The target is diaminobutyrate--2-oxoglutarate aminotransferase from a Gammaproteobacteria bacterium.

Target sequence: MLVTSGLTADDIVACFDQLFSQRFNVRLRGGGEEPLFRPAREGEMAEIQFRADYPASALHEVAHWCLAGRKRHRYEDFGYWYIPHRTAEEQNRFEAVEIKPQALEWIFADAAGVPFRVSSDDVCQLPNARFSARVAEAKVLLEQQLPNRAQQFFNELKAQRQQKAMGLKACEQLRFGPPNAMSLNKQDKEGRP

Starting nanobody, numbered sequentially like the target: QVQLQESGGGLVQPGGSLRLSCAASGSDGDFLAAGWYRQAPGKQREQVATILSSGRTNYADSVKGRFTISRDNAKNTVYLQMNSLKPEDTAVYYCNAYGVSSDGWIETSWGQGTQVTVSS

This is the structural model for those sequences.
């Protein structure tokens, strides 16, 4: 609540890599056009790729990674049990695949000071209010007991946000000087219109 | 722009009761969830109780059976009934609420907190 600036995608990458890269032989990287998990190969670490440089996209992919078992099968899990029919029960099963990752992303976003949006695109034509309520329920439950990797990442995000806020305040105090001092670009939450 | 204001805190003996209130103003009052968190000195803020738009409730293990969250939609107010209070319940209690915009953005509101002290 007290931190005024949120983490950037680069900050989030640093948090992830510092915490997990050596232990899990995996790294987090932006610049992709589509999110993707690329398994390790030929002396290269496995890679979690998120879209462009968006902090929210980085958090979303880490959320999926934290919830996945030893395999990352985002499209596989999504496609194998899904039936493109409109029964309410089948739609609820499909939504449950995305509800937990978004709930966890929300928890990470709170820790990182990043704005969070519930994505309706994972369930075409569904009312946003119903899906949003399901994500909120999952968030409340997950906050009670985060999975181990998620708890570690959450703690690291909070620590880095506090450190960044303290560093920015110290830097601004040290920079007080002549009238020609630079103005800095804001690095607050991702772009709201 | 929603503002949340807590009240009902105070000093109480172990075994006593308090009822906290969280009034929302400046809003149409449609929240996905609302709840109470607490922060003891030197500790991180922790979830105490939440109530979802469906009416379903959730509680931290440490308060189950002793605390009850409820909501009065007509008054746009969320309550926390706290019974059988213990010294370890001493904390600043914050209410919060989660709203959502038509574009799906989560809008989180927090109150400024109310002190609860359980001491003999």
């Amino acid at each position: 609540m007290l931190v005024t600036s949120g983490l950037t995608a680069d900050d989030i990458v640093a948090c992830f890599d510092q915490l997990f890269s050596q232990r899990f032989n995996v790294r987090l990287r932006g610049g992709g056009e589509e999110p993707l998990f690329r398994p390790a190969r030929e002396g290269e670490m496995a890679e979690i790729q998120f879209r462009a440089d968006y902090p929210a996209s980085a958090l979303h992919e880490v959320a999926h990674w934290c919830l996945a078992g030893r395999k990352r099968h985002r499209y596989e899990d999504f496609g194998y049990w899904y039936i493109p029919h409109r029964t309410a029960e089948e739609q609820n099963r499909f939504e449950a695949v995305e509800i937990k990752p978004q709930a966890l992303e929300w928890i990470f976003a709170d820790a990182a000071g990043v704005p969070f949006r519930v994505s309706s695109d994972d369930v075409c034509q569904l009312p946003n209010a119903r899906f949003s309520a399901r994500v909120a329920e999952a968030k409340v439950l997950l906050e009670q007991q985060l999975p181990n990797r998620a708890q570690q990442f959450f703690n690291e995000l909070k620590a880095q946000r506090q450190q960044k806020a303290m560093g920015l305040k110290a830097c601004e105090q040290l920079r007080f000087g002549p009238p020609n001092a630079m103005s800095l670009n804001k690095q607050d939450k991702e772009g709201r219109p | 722009q929603v503002q949340l204001q807590e009240s009902g805190g105070g000093l109480v003996q172990p075994g006593g009761s308090l009822r906290l209130s969280c009034a929302a103003s400046g809003s149409d009052g449609d929240f996905l969830a609302a709840g109470w968190y607490r922060q003891a000195p030197g500790k991180q803020r922790e979830q105490v109780a939440t109530i979802l738009s469906s009416g379903r409730t959730n509680y931290a293990d440490s308060v189950k059976g002793r605390f009850t969250i409820s909501r009065d939609n007509a008054k746009n107010t969320v309550y926390l009934q706290m019974n059988s209070l213990k010294p370890e319940d001493t904390a600043v209690y914050y209410c919060n609420a989660y709203g959502v915009s038509s574009d799906g953005w989560i809008e989180t509101s927090w109150g400024q907190g109310t002190q609860v002290t359980v001491s003999s």

Every structure and outcome here is a computed prediction, with no binding measured.

## Mutant 1

Problem: Say whether Val100Leu raises predicted binding.

Solution: It does. In the binder's CDR3 loop, valine and leucine both just graze target Ser132, so the contacts leave the gain unexplained. This mutant becomes the running best.

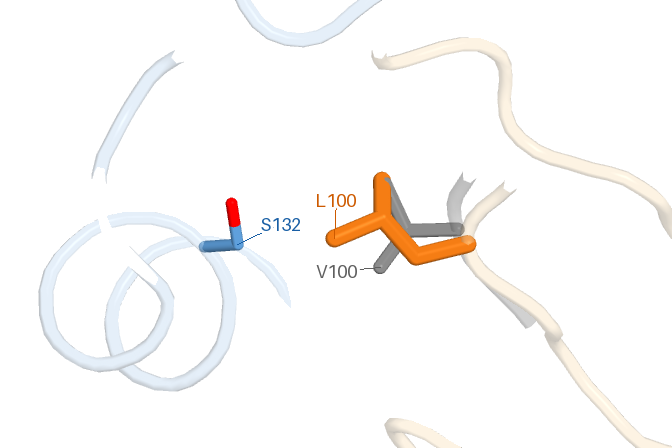
Val100Leu beside target Ser132, with old side chains gray, new ones orange and target residues blue. Here and below, any dashes link polar atoms that lie close in one sampled model; the text goes by what most predictions agree on, which may be fewer bonds.

## Mutant 2

Problem: Does Tyr98Asp + Leu100Trp + Asp103Asn + Ile106Pro make a better or a worse binder?

Solution: A far worse one, the model predicts, with no reliable docking. In CDR3, Tyr98 had packed against target Trp106 and hydrogen-bonded to Lys139, while Ile106 paired backbones with target Phe116. Aspartate lacks tyrosine's ring and proline cannot donate a backbone hydrogen bond, so either could contribute.

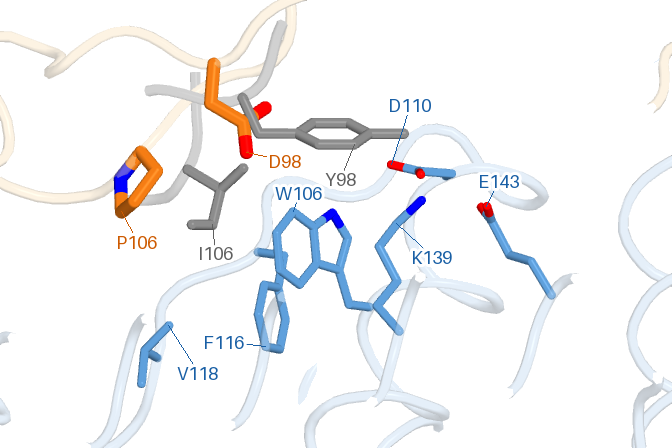
Tyr98Asp and Ile106Pro near target Trp106, Phe116, Val118 and Lys139.

## Mutant 3

Problem: Does Ser53Ala + Arg56Met + Gly104Asn + Trp105Phe weaken predicted binding?

Solution: Yes, it does. In CDR2, Met56 trades arginine's salt bridge with target Glu137 for simple packing. Phe105 loses target Phe116, and the binder's framework Tyr37 loses its hydrogen bond to target Glu143. Together these losses may outweigh Asn104's new packing against target Pro127.

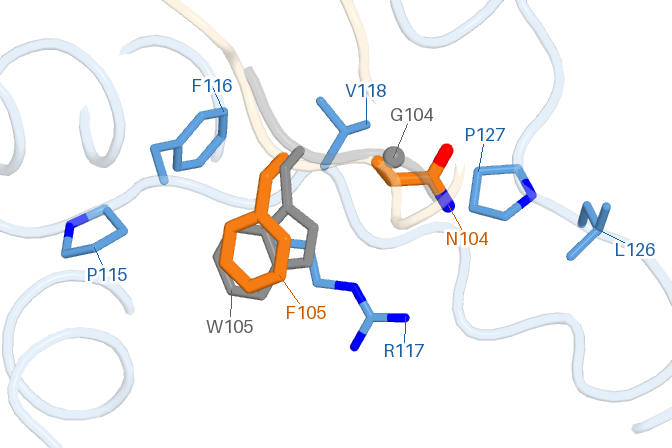
Trp105Phe and Gly104Asn near target Pro115, Phe116, Arg117 and Pro127.

## Mutant 4

Problem: How does Arg56Tyr + Tyr98Arg + Asp103Leu + Trp105Met stack up against the running best?

Solution: Far behind on predicted binding, with no dependable placement. Tyr56 cannot form the salt bridge to target Glu137, and Arg98 puts a positive charge where tyrosine met target Lys139. Repulsion is plausible, but the four mutations cannot be separated.

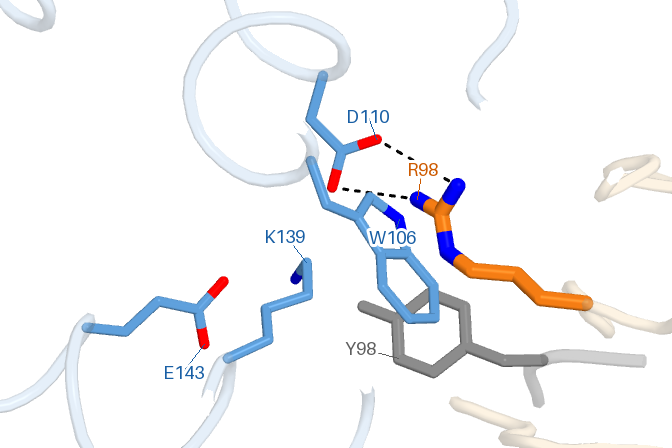
Tyr98Arg near target Trp106, Asp110, Lys139 and Glu143.

## Mutant 5

Problem: Is Phe31Ile + Leu52Phe worth synthesizing if the goal is tighter binding?

Solution: Likely so, as predicted binding improves. Leu52 in CDR2 packed against target Glu137, and phenylalanine also reaches Val140. Position 31 in CDR1 makes no lasting contact either way. Broader hydrophobic coverage may explain the gain, despite lost hydrogen bonds from binder Gln47 to target Glu143 and binder Gly104 to target Val118. Both mutations carry forward.

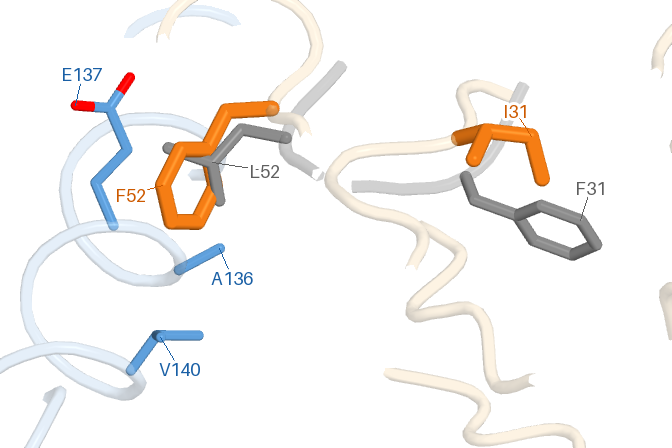
Leu52Phe and Phe31Ile, with target Ala136, Glu137 and Val140.

## Mutant 6

Problem: Say whether Asp30Asn + Leu32Tyr + Ser54Ile + Ile106Val raises predicted binding.

Solution: It doesn't; it lowers it sharply. Tyr32 in CDR1 picks up target Ala129 but gives up Ala136. Ile54 cannot keep serine's hydrogen bond to target Glu137, and the shorter Val106 no longer reaches target Val118. Binder Leu100 also loses its packing against target Ser132, so the damage may be cumulative.

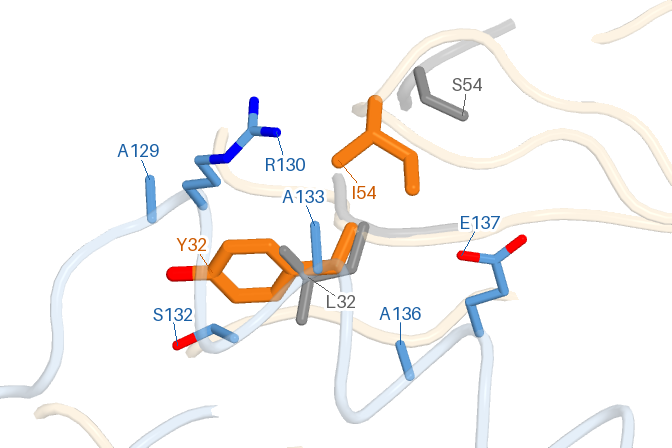
Leu32Tyr and Ser54Ile near target Ala129, Ala133, Ala136 and Glu137.

## Mutant 7

Problem: Would you judge Phe52Lys + Ser54His + Trp105Asp + Ile106Trp a better or a worse binder?

Solution: Much worse in the prediction, which finds no convincing complex. Charges replace the rings that covered target Val140 and the Pro115 to Arg117 loop. Tryptophan may also be too bulky where Ile106 nestled among target Trp106, Phe116 and Val118.

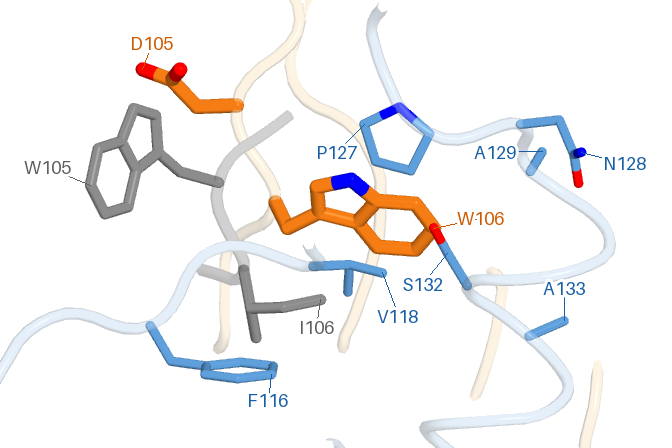
Ile106Trp and Trp105Asp, with target Phe116, Val118 and Pro127.

## Mutant 8

Problem: Does Phe52Asn make this a weaker binder?

Solution: Yes, far weaker by prediction, and the docking becomes uncertain. This lone mutation isolates position 52. Small, polar asparagine probably cannot replace the ring's packing against target Val140 and Glu137, suggesting that this helical patch needs hydrophobic cover.

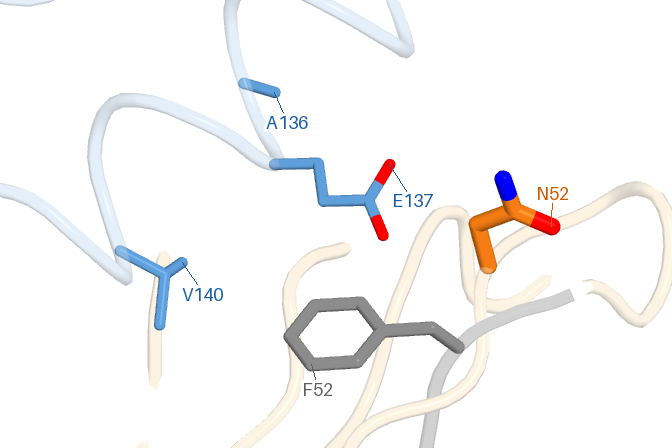
Phe52Asn beside target Ala136, Glu137 and Val140.

## Mutant 9

Problem: How does Leu32Phe + Phe52Trp compare with the running best?

Solution: Its predicted binding falls far behind, with no trustworthy pose. Leu32 lay against target Ser132, Ala133 and Ala136, and Phe52 against the same helix. Both replacements are hydrophobic but larger, so crowding at either site is a reasonable guess.

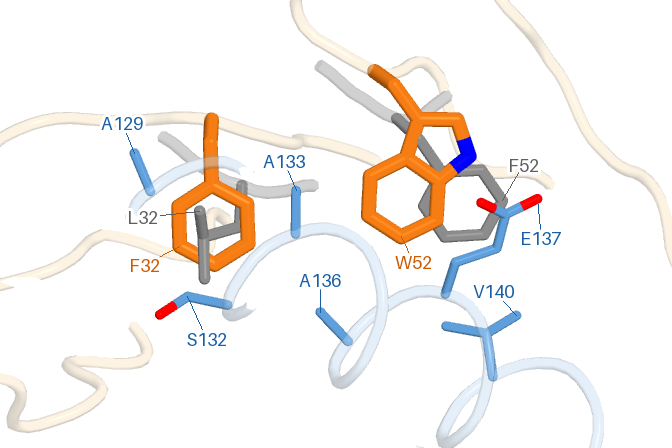
Phe52Trp and Leu32Phe along target Ser132, Ala133, Ala136 and Val140.

## Mutant 10

Problem: For tighter binding, is Arg56Tyr + Tyr98His + Leu100Ser + Trp105Gly worth making?

Solution: No, it is predicted to bind worse. The salt bridge to target Glu137 disappears, and His98 keeps target Trp106 but loses the Lys139 hydrogen bond. Ser100 and Gly105 only brush the target where their predecessors packed. A new salt bridge from binder Asp103 to target Arg117 and Gly104's restored backbone bond apparently cannot compensate.

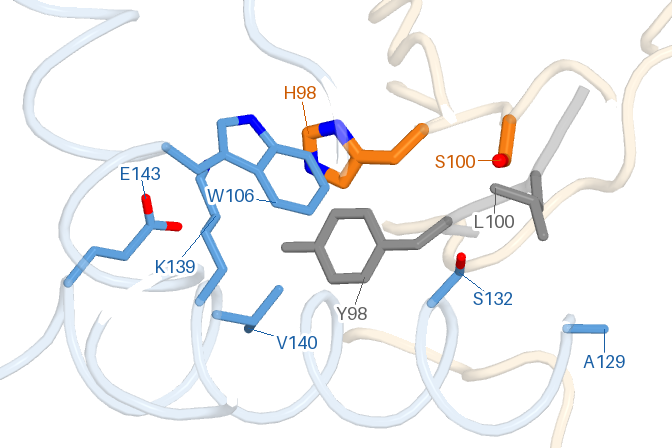
Tyr98His and Leu100Ser near target Trp106, Ser132 and Lys139.

## Mutant 11

Problem: Say whether Asn58Ile + Ser101Gly + Asp103Gly + Trp105Leu raises predicted binding.

Solution: It does. In CDR2, Ile58 exchanges a hydrogen bond to target Gln144 for packing against hydrophobic Val140 and Leu141, and binder Phe52 now reaches target Ala136. Leu105 packs only against target Arg117, but binder Ser102 and Gly104 gain backbone hydrogen bonds to target Arg117 and Val118, respectively. The new glycines may help CDR3 settle, though no mutation earns sole credit. All four join the running best.

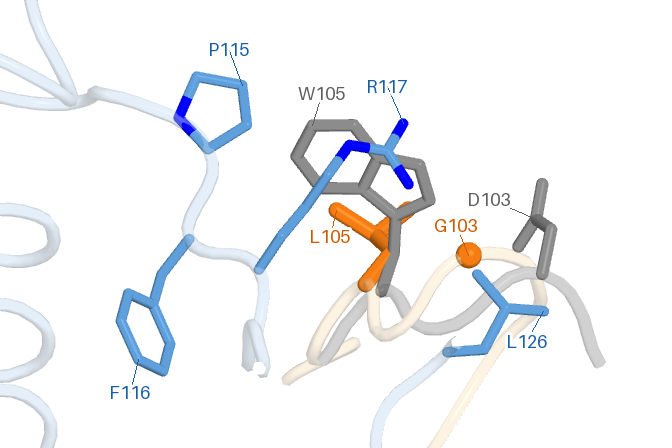
Trp105Leu and Asp103Gly near target Pro115, Phe116 and Arg117.

## Mutant 12

Problem: Does Phe52Glu + Tyr98Asn leave a better or a worse binder?

Solution: A far worse one is predicted, and it docks unreliably. Glu52 puts a negative charge where phenylalanine packed against target Glu137 and Val140. Asn98 removes the ring that met target Trp106. Either change could undermine the interface.

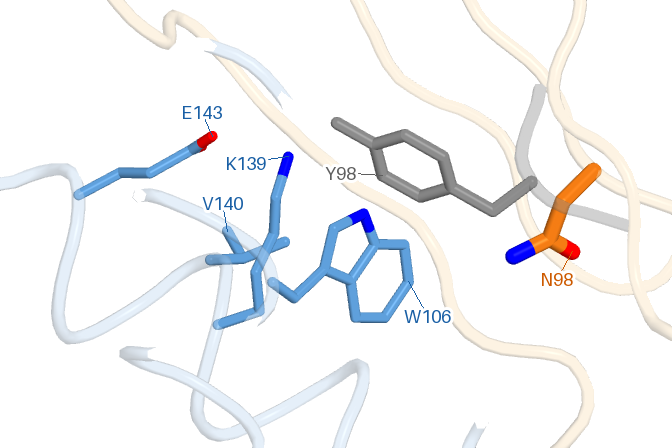
Tyr98Asn near target Trp106, Lys139 and Glu143.

## Mutant 13

Problem: Is Ala34Met + Thr57Ile + Ile58Val + Tyr98Leu a weaker binder than the running best?

Solution: Yes, it is predicted to be weaker. Positions 34 and 57 make no stable target contact, and Val58 retains target Val140 and Leu141. Leu98 still meets target Trp106 but has no hydroxyl for Lys139, and binder Tyr37 loses its bond to target Glu143. The missing hydrogen bonds may account for the decline.

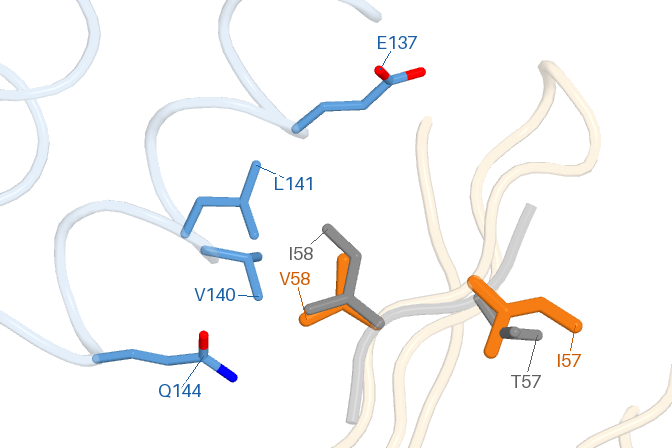
Ile58Val and Thr57Ile near target Val140, Leu141 and Gln144.

## Mutant 14

Problem: Where does Arg56Ile + Gly103Ser stand against the running best?

Solution: Roughly level on predicted binding. Ser103 keeps the backbone hydrogen bond to target Arg117, while Ile56 forfeits the salt bridge and only skims target Glu137. That bridge therefore seems dispensable here, unless serine offsets its loss. The running best is unchanged.

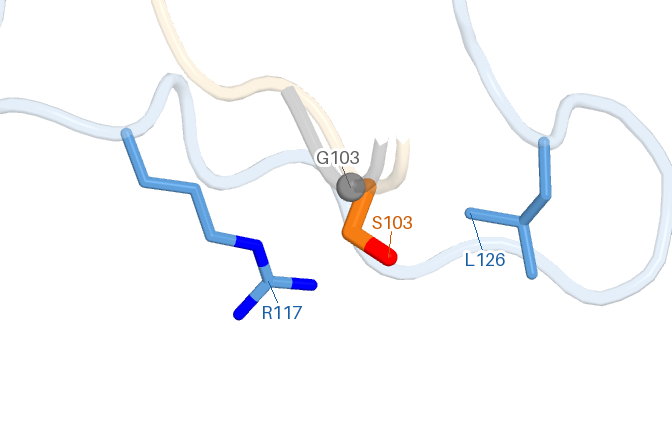
Gly103Ser near target Arg117 and Leu126.

## Mutant 15

Problem: Would Leu32Tyr + Phe52Lys + Gly103Trp + Gly104Tyr be worth synthesizing for tighter binding?

Solution: No, predicted binding is far worse, and no credible pose emerges. Tyr32 and Lys52 each appeared in earlier poor mutants. Large rings also replace the glycines that hydrogen-bonded to target Arg117 and Val118, possibly crowding that close backbone approach.

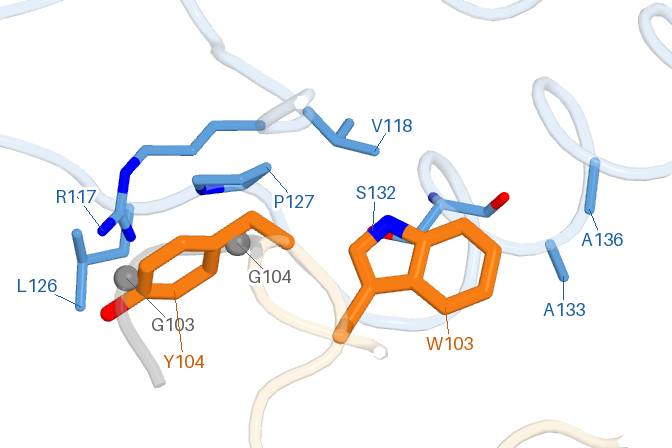
Gly103Trp and Gly104Tyr near target Arg117, Val118, Leu126 and Pro127.

## Mutant 16

Problem: Say whether Thr50Pro raises predicted binding.

Solution: It doesn't; it lowers it greatly. At the base of CDR2, proline packs against target Val140 as threonine did, but the binder shifts. Its Tyr37 loses the bond to target Glu143, Gln47 leaves target Val140, and Phe52 leaves target Ala136. Proline probably distorts the strand supporting this face.

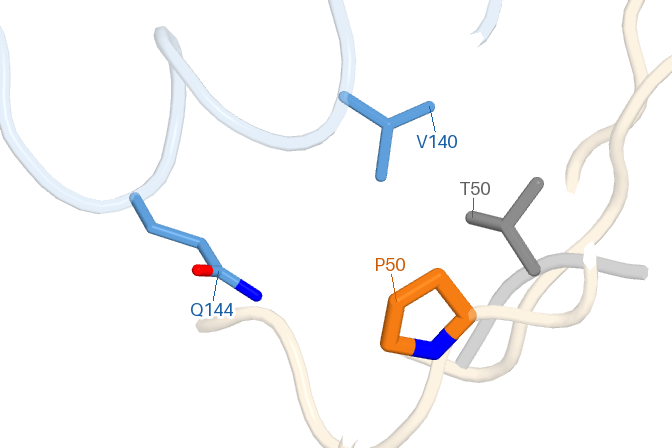
Thr50Pro near target Val140 and Gln144.

## What this target wants

The best design overall is mutant 11, which carries Phe31Ile + Leu52Phe + Asn58Ile + Val100Leu + Ser101Gly + Asp103Gly + Trp105Leu. It is predicted to bind far better than the start, with a confidently modelled interface.

Final sequence: QVQLQESGGGLVQPGGSLRLSCAASGSDGDILAAGWYRQAPGKQREQVATIFSSGRTIYADSVKGRFTISRDNAKNTVYLQMNSLKPEDTAVYYCNAYGLGSGGLIETSWGQGTQVTVSS

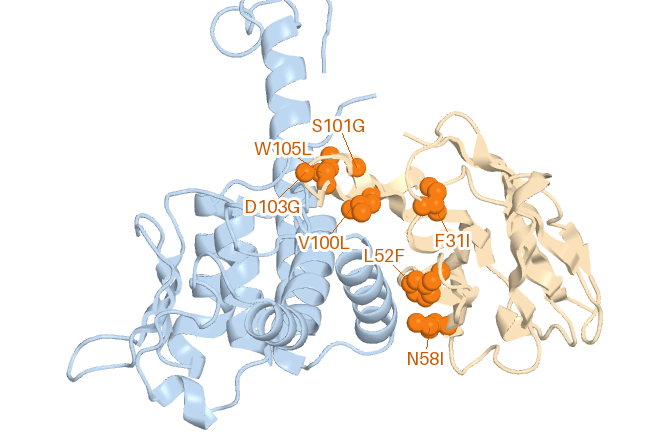
The final complex, with the target pale blue, the binder pale orange and mutated side chains as orange spheres.

Along the target helix from Ser132 to Gln144, the predictions favor moderately sized hydrophobic side chains on the binder: Leu32, Phe52, Ile58 and Leu100, with Thr50 also against target Val140. They favor tyrosine at 98, whose ring meets target Trp106 and whose hydroxyl can bond to Lys139. Framework Tyr37 and Gln47 add hydrogen bonds to target Glu143 and Gln144, respectively.

At the target loop from Phe116 to Val118, they favor backbone hydrogen bonds from CDR3, with small residues at 101 to 104 and isoleucine packing at 106. Neither Trp105 nor the Arg56 salt bridge appears essential.

The clearest things to avoid are Pro50 and Asn52, each tested alone. Charge or extra bulk at 52, aromatics at 32, and any tested replacement of Tyr98 or Ile106 also accompany poorer predictions, though only in combination with other mutations.